Engineer: The target is a response regulator receiver domain-containing protein from Xanthomonadaceae, with this sequence: MNILLIEDDEIKGGQLHDFIAQAYPHATLRWERSFSSGLRSIVSAETFDALILDMSLPDNDLGEMDGSGEETFAGRDLLSQMKFRGVSIPTIVVTMFDNFGKGESRVSLEELGASLIRQFSPMLRGVVYYSIAKEGWRASLKKYLDALKGEL

The starting binder is: MSFEDIARQMEALFEKNYEEAGNRFSEEDYNELAYLFSRYARSEGHDPKEIEAQKAYIRRKYGR

The two are predicted to dock like this:
């Protein structure tokens, strides 16, 4: 199973990488850290069975942000690139579970997840809420990846 | 990725979309593709003037 991980955060990306390596020892994992490097991998000749995608990414590996002034959801733009190009890699979004601020932010993040599923299903298979302090994301991610592995 | 490679990708994608729409120009499809092209080209560090010139070229080629 060939997995593409697009995640710029070294702690979150490292935990995802280590979890996948342990749970799927025969999987090949490619880790890209930006919108541009991720898109380059997606349009390459290399095939991927699964994409693990963060929503918040810098434009390139130098860490530059999009100059449009709209900063959030570079991962959403990447899903749009895939949809328009007809590149249908089964995708799991792994996003930060927001435990800070009032419930408005939490509700907004969950509503965003539902909107993404409505817009990008069946390519988008699910949204996993990541938290550094909690390990529930491992079981959720495993559930989606096991389902994808069963489809091969 | 070079600007020329990204520009070729934009033109190929727009042509495919245009053909699937029955060889009909769609302002909404053009705007969406132009946004995605601009997003990619900027992320690779290319000149905004070249990006706008490529968008204008595509509109002129297909927007009859």
């Amino acid at each position: 199973m060939n997995i593409l991980l697009i995640e710029d955060d070294e702690i979150k990306g490292g935990q995802l990488h280590d979890f996948i390596a342990q749970a799927y020892p025969h999987a090949t994992l490619r880790w890209e850290r930006s919108f541009s490097s991720g898109l380059r991998s997606i349009v390459s000749a290399e095939t991927f069975d699964a994409l693990i995608l963060d929503m918040s990414l810098p434009d390139n590996d130098l860490g530059e942000m999009d100059g449009s002034g709209e900063e959030t959801f570079a991962g959403r733009d990447l899903l749009s690139q895939m949809k328009f190009r007809g590149v249908s890699i089964p995708t799991i979004v792994v996003t930060m579970f927001d435990n800070f601020g009032k419930g408005e932010s939490r509700v907004s993040l969950e509503e965003l997840g539902a909107s993404l599923i409505r817009q990008f299903s069946p390519m988008l298979r699910g949204v996993v809420y990541y938290s550094i302090a909690k390990e529930g994301w491992r079981a959720s991610l495993k559930k989606y990846l096991d389902a994808l592995k069963g489809e091969l | 990725m070079s600007f020329e490679d990204i520009a070729r990708q934009m033109e190929a994608l727009f042509e495919k979309n245009y053909e699937e729409a029955g060889n009909r120009f769609s302002e909404e499809d053009y705007n969406e593709l132009a946004y995605l092209f601009s997003r990619y080209a900027r992320s690779e560090g290319h000149d905004p003037k070249e990006i706008e010139a490529q968008k204008a070229y595509i509109r002129r080629k297909y927007g009859r």

Analyst: Every structure and binding effect discussed here is a computed prediction, not a measurement.

Engineer: The first substitution is Glu44→Asp, in the binder's second helix. The starting design has no reliable placement on the target, so its residues have no known partners. Is predicted binding improved?

Analyst: No, it regresses. Aspartate keeps the charge on a shorter side chain, but this design's placement is also uncertain, so contacts cannot explain the loss.

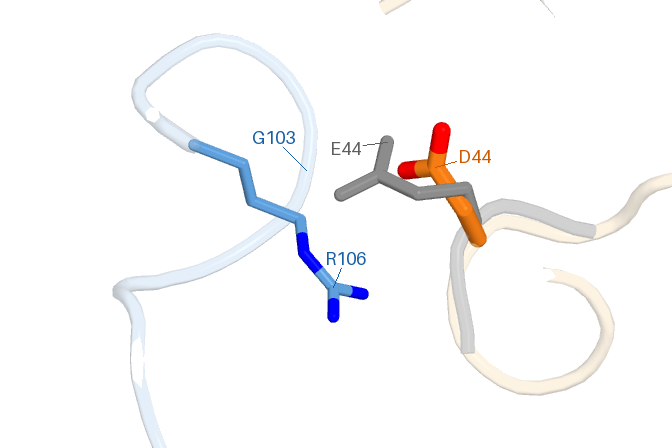
Glu44→Asp near target Gly103 and Arg106, with the old side chain gray, the new one orange and target residues blue. Each close-up shows one of several predicted models, with close polar atoms joined by dashes; the text counts only contacts that most of the models share.

Engineer: Does Leu33→Pro, in the same helix, retain less predicted affinity than the starting design?

Analyst: Yes, it retains less, and the binding mode stays unresolved. Proline lacks a backbone hydrogen-bond donor and may disrupt the helix.

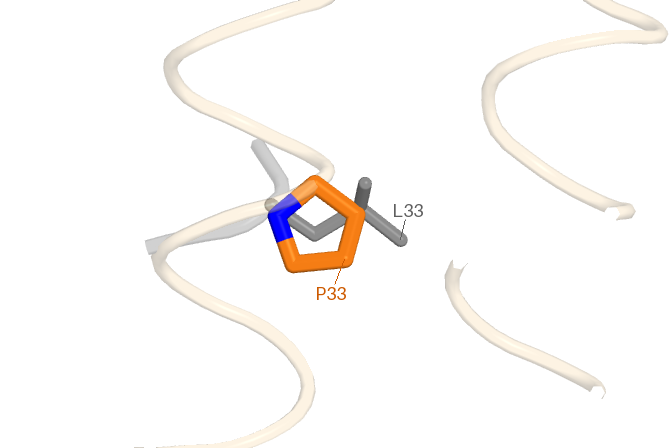
Leu33→Pro, with no target residue close enough to show.

Engineer: Is Gln9→Phe, in the first helix, expected to keep, gain or lose binding?

Analyst: It is likely to lose binding. A polar amide becomes an aromatic ring, with no dependable contacts to interpret.

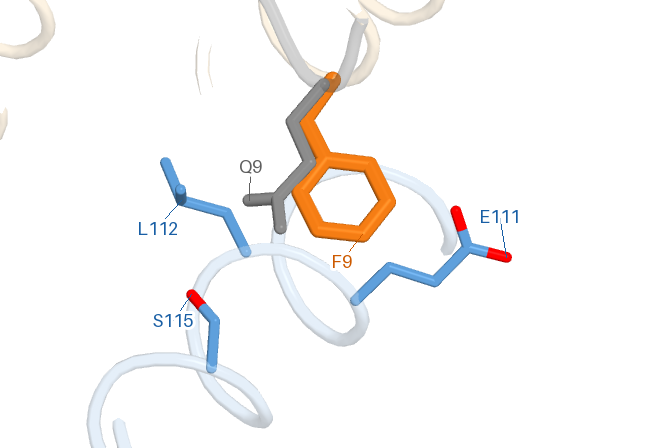
Gln9→Phe near target Glu111, Leu112 and Ser115.

Engineer: Is Tyr35→Phe, in the second helix, predicted to be a better binder?

Analyst: No, a poorer one. The hydroxyl is all that goes, so it may matter, although the placement is too uncertain to identify a partner.

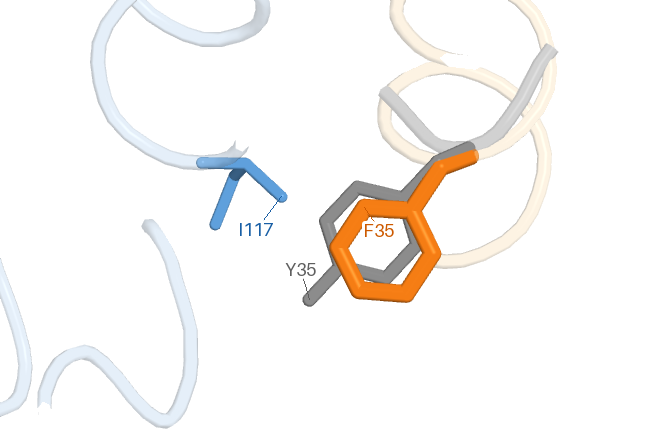
Tyr35→Phe near target Ile117.

Engineer: Evaluate Tyr40→Ile, further along that helix: better, worse or equivalent?

Analyst: A worse binder, by prediction. The flat ring becomes a branched aliphatic group, and the binder still has no clear site.

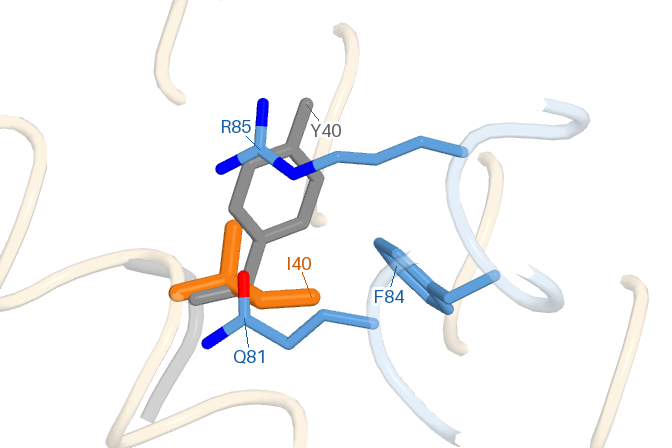
Tyr40→Ile near target Gln81, Phe84 and Arg85.

Engineer: Does Leu33→Ile improve modelled binding?

Analyst: No, it is a regression, again without a trustworthy complex. Isoleucine branches close to the backbone and, like proline, may suit this helix less well than leucine.

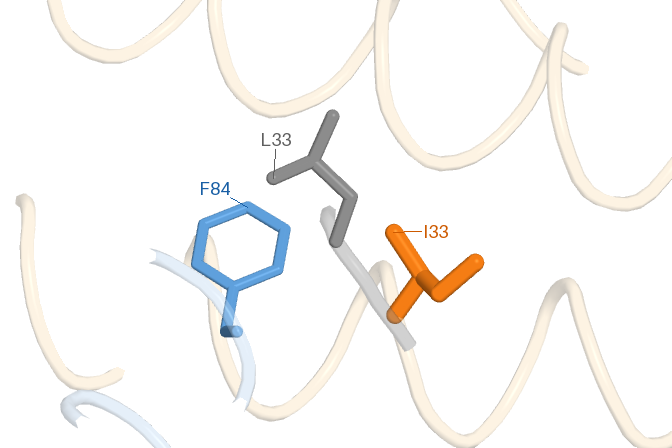
Leu33→Ile near target Phe84.

Engineer: Does Arg39→Phe, also in the second helix, retain less computed affinity?

Analyst: Yes, less. It removes a positive charge, but where the ring would sit is unclear.

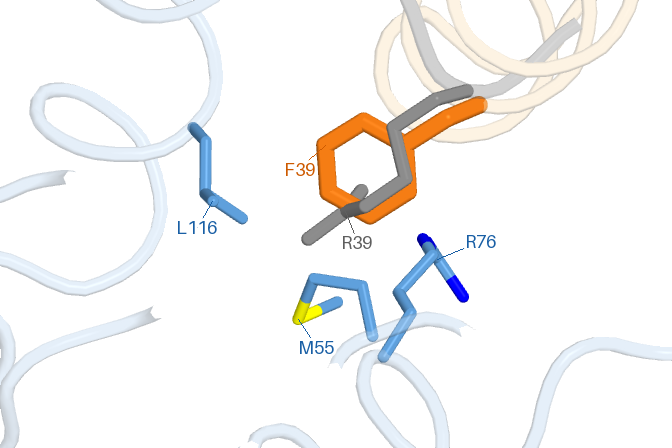
Arg39→Phe near target Met55, Arg76 and Leu116.

Engineer: Should we expect Arg39→Val to keep, gain or lose binding?

Analyst: It probably loses binding, and its placement remains doubtful. A small nonpolar side chain is apparently no substitute for arginine either.

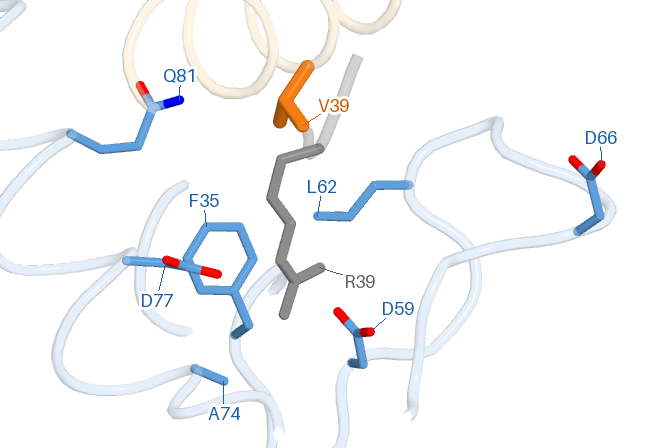
Arg39→Val near target residues including Phe35, Asp59 and Asp77.

Engineer: Is Leu13→Trp, in the first helix, a better binder in the predictions?

Analyst: No, it is poorer. Tryptophan is much bulkier, but without a credible complex I cannot say what it might crowd.

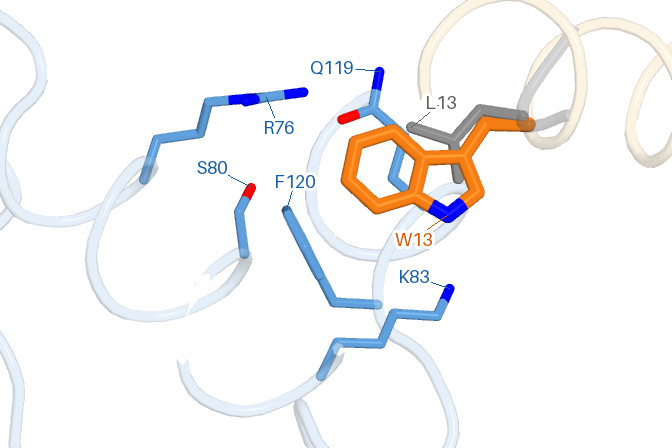
Leu13→Trp near target residues including Arg76, Ser80 and Phe120.

Engineer: How does Arg39→Asn compare: better, worse or equivalent?

Analyst: Predicted binding is worse, with the docking still ambiguous. Polarity alone seems insufficient, which suggests that arginine's charge or reach matters.

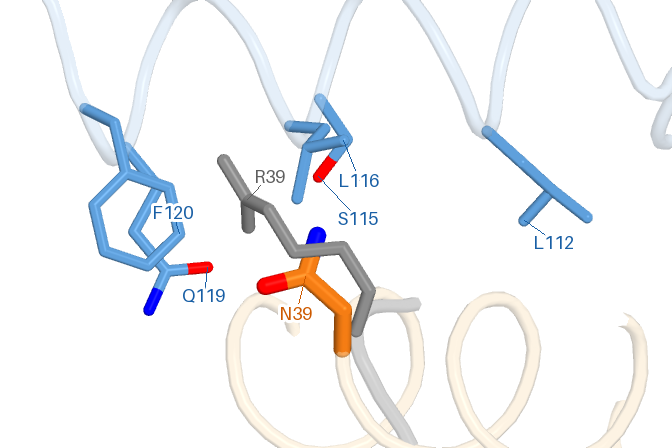
Arg39→Asn near target residues including Leu112, Leu116 and Phe120.

Engineer: Asn17 lies in the first helix, likewise without known partners. Does Asn17→His improve predicted binding?

Analyst: Yes, it is an improvement, and it becomes the best design so far. The binder now has a credible placement, with His17 against target Phe84. The imidazole ring probably offers that aromatic side chain a broader surface than asparagine can.

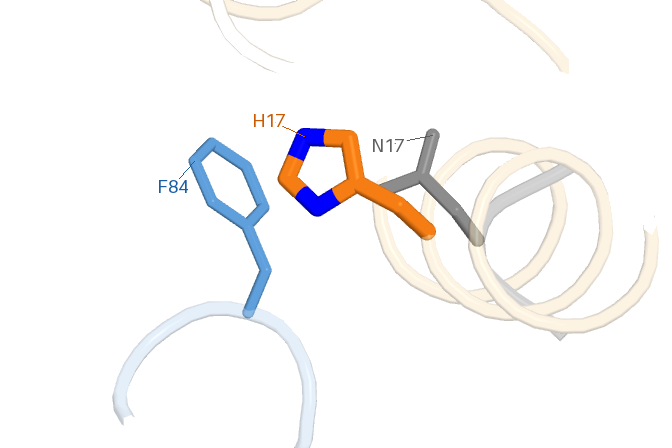
Asn17→His beside target Phe84.

Engineer: With His17 carried forward, binder Tyr35 rests against target Asp77 and hydrogen-bonds to it. Does Tyr35→Arg retain less predicted affinity than the best design so far?

Analyst: Yes, far less, and the placement becomes unreliable. Arginine might seem a natural partner for aspartate, but the site may need a hydroxyl held in position by a rigid ring. That would also fit the earlier loss with phenylalanine.

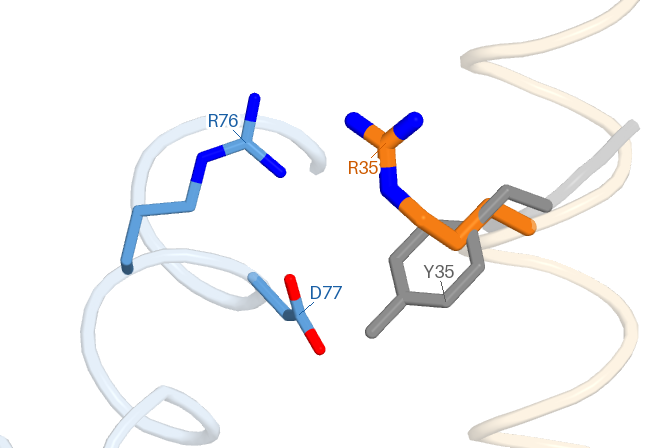
Tyr35→Arg near target Arg76 and Asp77.

Engineer: Binder Leu36 nestles among target Asp77, Ser80, Gln81 and Phe84, with a backbone hydrogen bond to Gln81. Is Leu36→Asp expected to keep, gain or lose binding?

Analyst: It is likely to lose a great deal, and no clear binding mode survives. The substitution probably sacrifices nonpolar packing while forcing a negative charge next to Asp77.

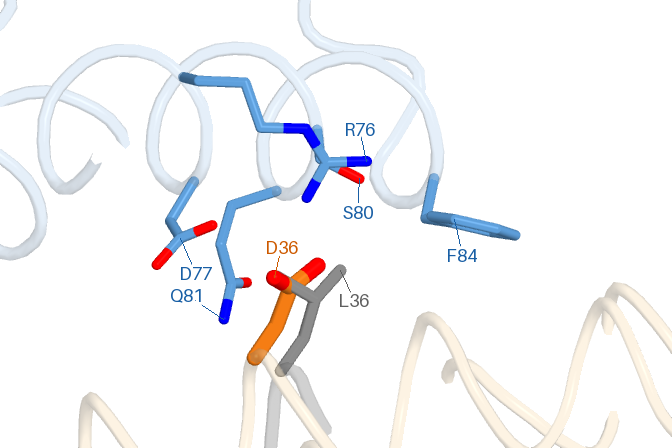
Leu36→Asp among target residues including Asp77, Gln81 and Phe84.

Engineer: Binder Leu13 now leans on target Arg85. With His17 present, does Leu13→Trp make a better predicted binder?

Analyst: No, a much poorer one, which cannot be placed with confidence. Tryptophan loses in both backgrounds, so there may be too little room for it here.

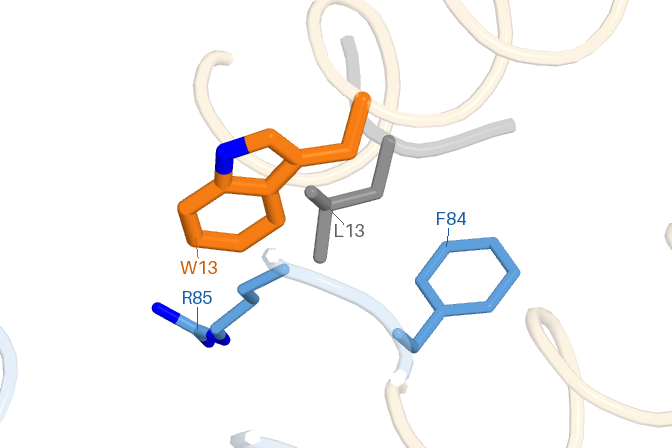
Leu13→Trp near target Phe84 and Arg85.

Engineer: Glu32, in the binder's second helix, forms a salt bridge with target Arg76, hydrogen-bonds to Ser80 and touches Phe84. Evaluate Glu32→Tyr.

Analyst: A far worse binder, as modelled, with no dependable placement. Tyrosine cannot supply the charge that pairs with Arg76, and its bulk may also disturb the fit around Phe84.

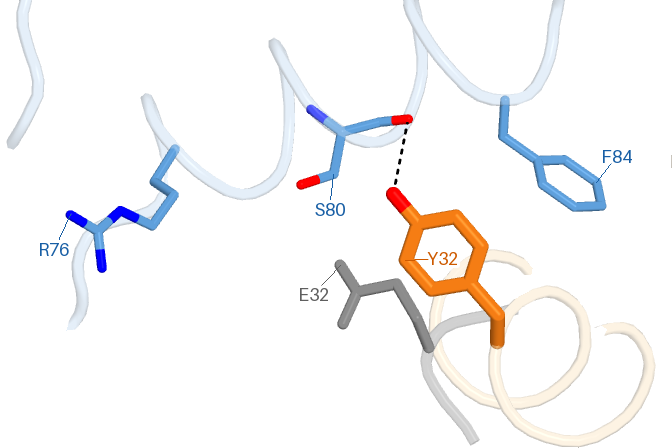
Glu32→Tyr near target Arg76, Ser80 and Phe84.

Engineer: Lys16, in the binder's first helix, only grazes target Phe84 and Arg85. Does Lys16→Met improve computed binding?

Analyst: No, it is a large regression, and the complex becomes uncertain. Such light contacts do not explain a loss of that size.

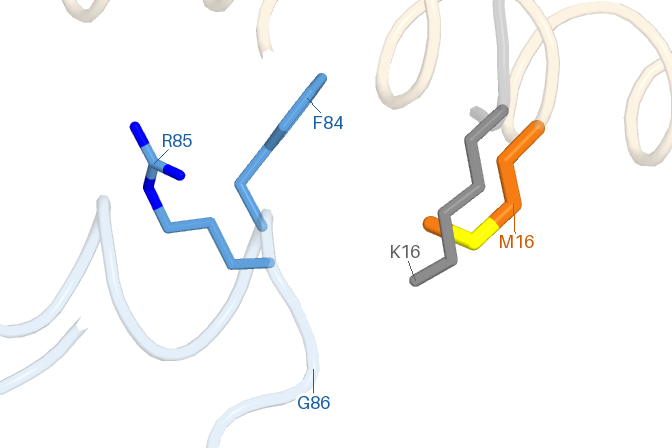
Lys16→Met near target Phe84, Arg85 and Gly86.

Engineer: Binder Arg39 now lies against target Phe35 and Asp77, forming salt bridges with Asp59 and Asp77. Does Arg39→Tyr retain less predicted affinity?

Analyst: Yes, much less, and the binder no longer settles convincingly. This acidic patch seems to need a long, positively charged side chain, consistent with the losses for phenylalanine, valine and asparagine.

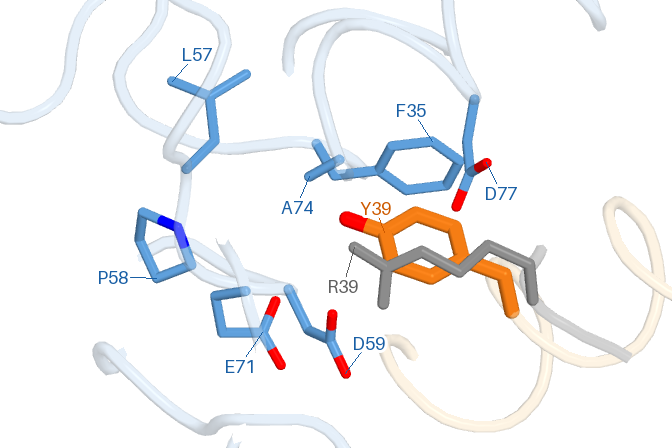
Arg39→Tyr near target residues including Phe35, Asp59 and Asp77.

Engineer: Binder Leu13 still contacts target Arg85. Is Leu13→Ala expected to keep, gain or lose binding?

Analyst: It is likely to gain substantially, and it becomes the best design so far. Ala13 touches both Phe84 and Arg85, and binder Phe14 now reaches Phe84 too. The small methyl group probably lets the first helix sit closer, which fits the losses with tryptophan.

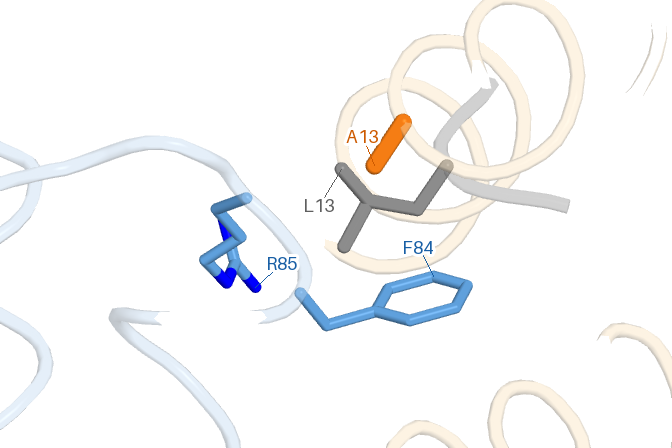
Leu13→Ala beside target Phe84 and Arg85.

Engineer: With Ala13 and His17 in place, binder Tyr40 contacts target Leu39. Is Tyr40→Phe predicted to be a better binder than the best design so far?

Analyst: Yes, it is the better binder, and it is kept. Phe40 maintains the contact with Leu39. Elsewhere, binder Met1 now meets target Val43, while binder Glu44 hydrogen-bonds to Ser36 and lies against Arg40. Removing the hydroxyl may suit this nonpolar spot and let the neighbors settle. The loss with isoleucine suggests that the ring matters, though that comparison involves an unreliably placed binder.

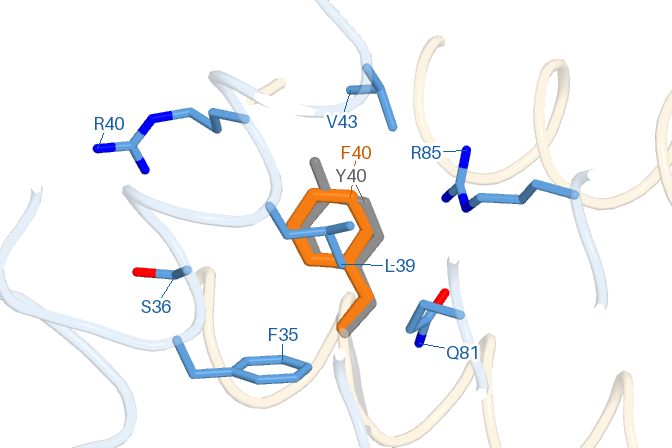
Tyr40→Phe among target residues including Ser36, Leu39, Arg40 and Val43.

Engineer: Which design is best overall?

Analyst: The one with Leu13→Ala/Asn17→His/Tyr40→Phe, which has a confidently modelled interface and far better predicted binding than the start: MSFEDIARQMEAAFEKHYEEAGNRFSEEDYNELAYLFSRFARSEGHDPKEIEAQKAYIRRKYGR

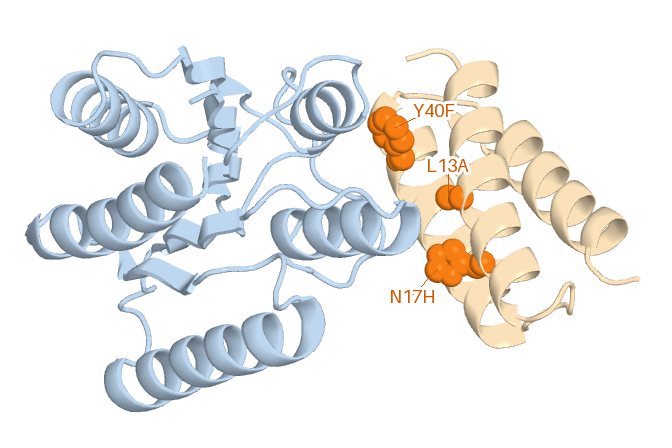
The final complex, with the target pale blue, the binder pale orange and the side chains that differ from the start as orange spheres.

Engineer: What does this target want from a binder?

Analyst: The predictions favor close packing around target Phe84, which is surrounded by binder Met10, Ala13, Phe14, His17, Glu32, Leu33 and Leu36. They prefer a small side chain at 13, leucine at 33 and 36, and histidine at 17, which also hydrogen-bonds to Phe84's backbone in the final design. Nearby, binder Gln9 hydrogen-bonds to target Arg85.

The target's acidic patch favors hydrogen-bond donors and positive charges: binder Tyr35 for Asp77, and Arg39 for Asp59 and Asp77. Binder Arg42 pairs with Asp66, though no substitution tests it. At target Leu39, the preference is for a nonpolar ring, binder Phe40, with binder Glu44 close by to engage target Ser36 and Arg40.

The predictions argue against bulk at binder position 13, an acid at 36, proline in the second helix and uncharged replacements for Arg39. They also favor keeping Glu32, although its salt bridge to Arg76 is absent from the final model, and Lys16, whose importance the contacts leave unexplained.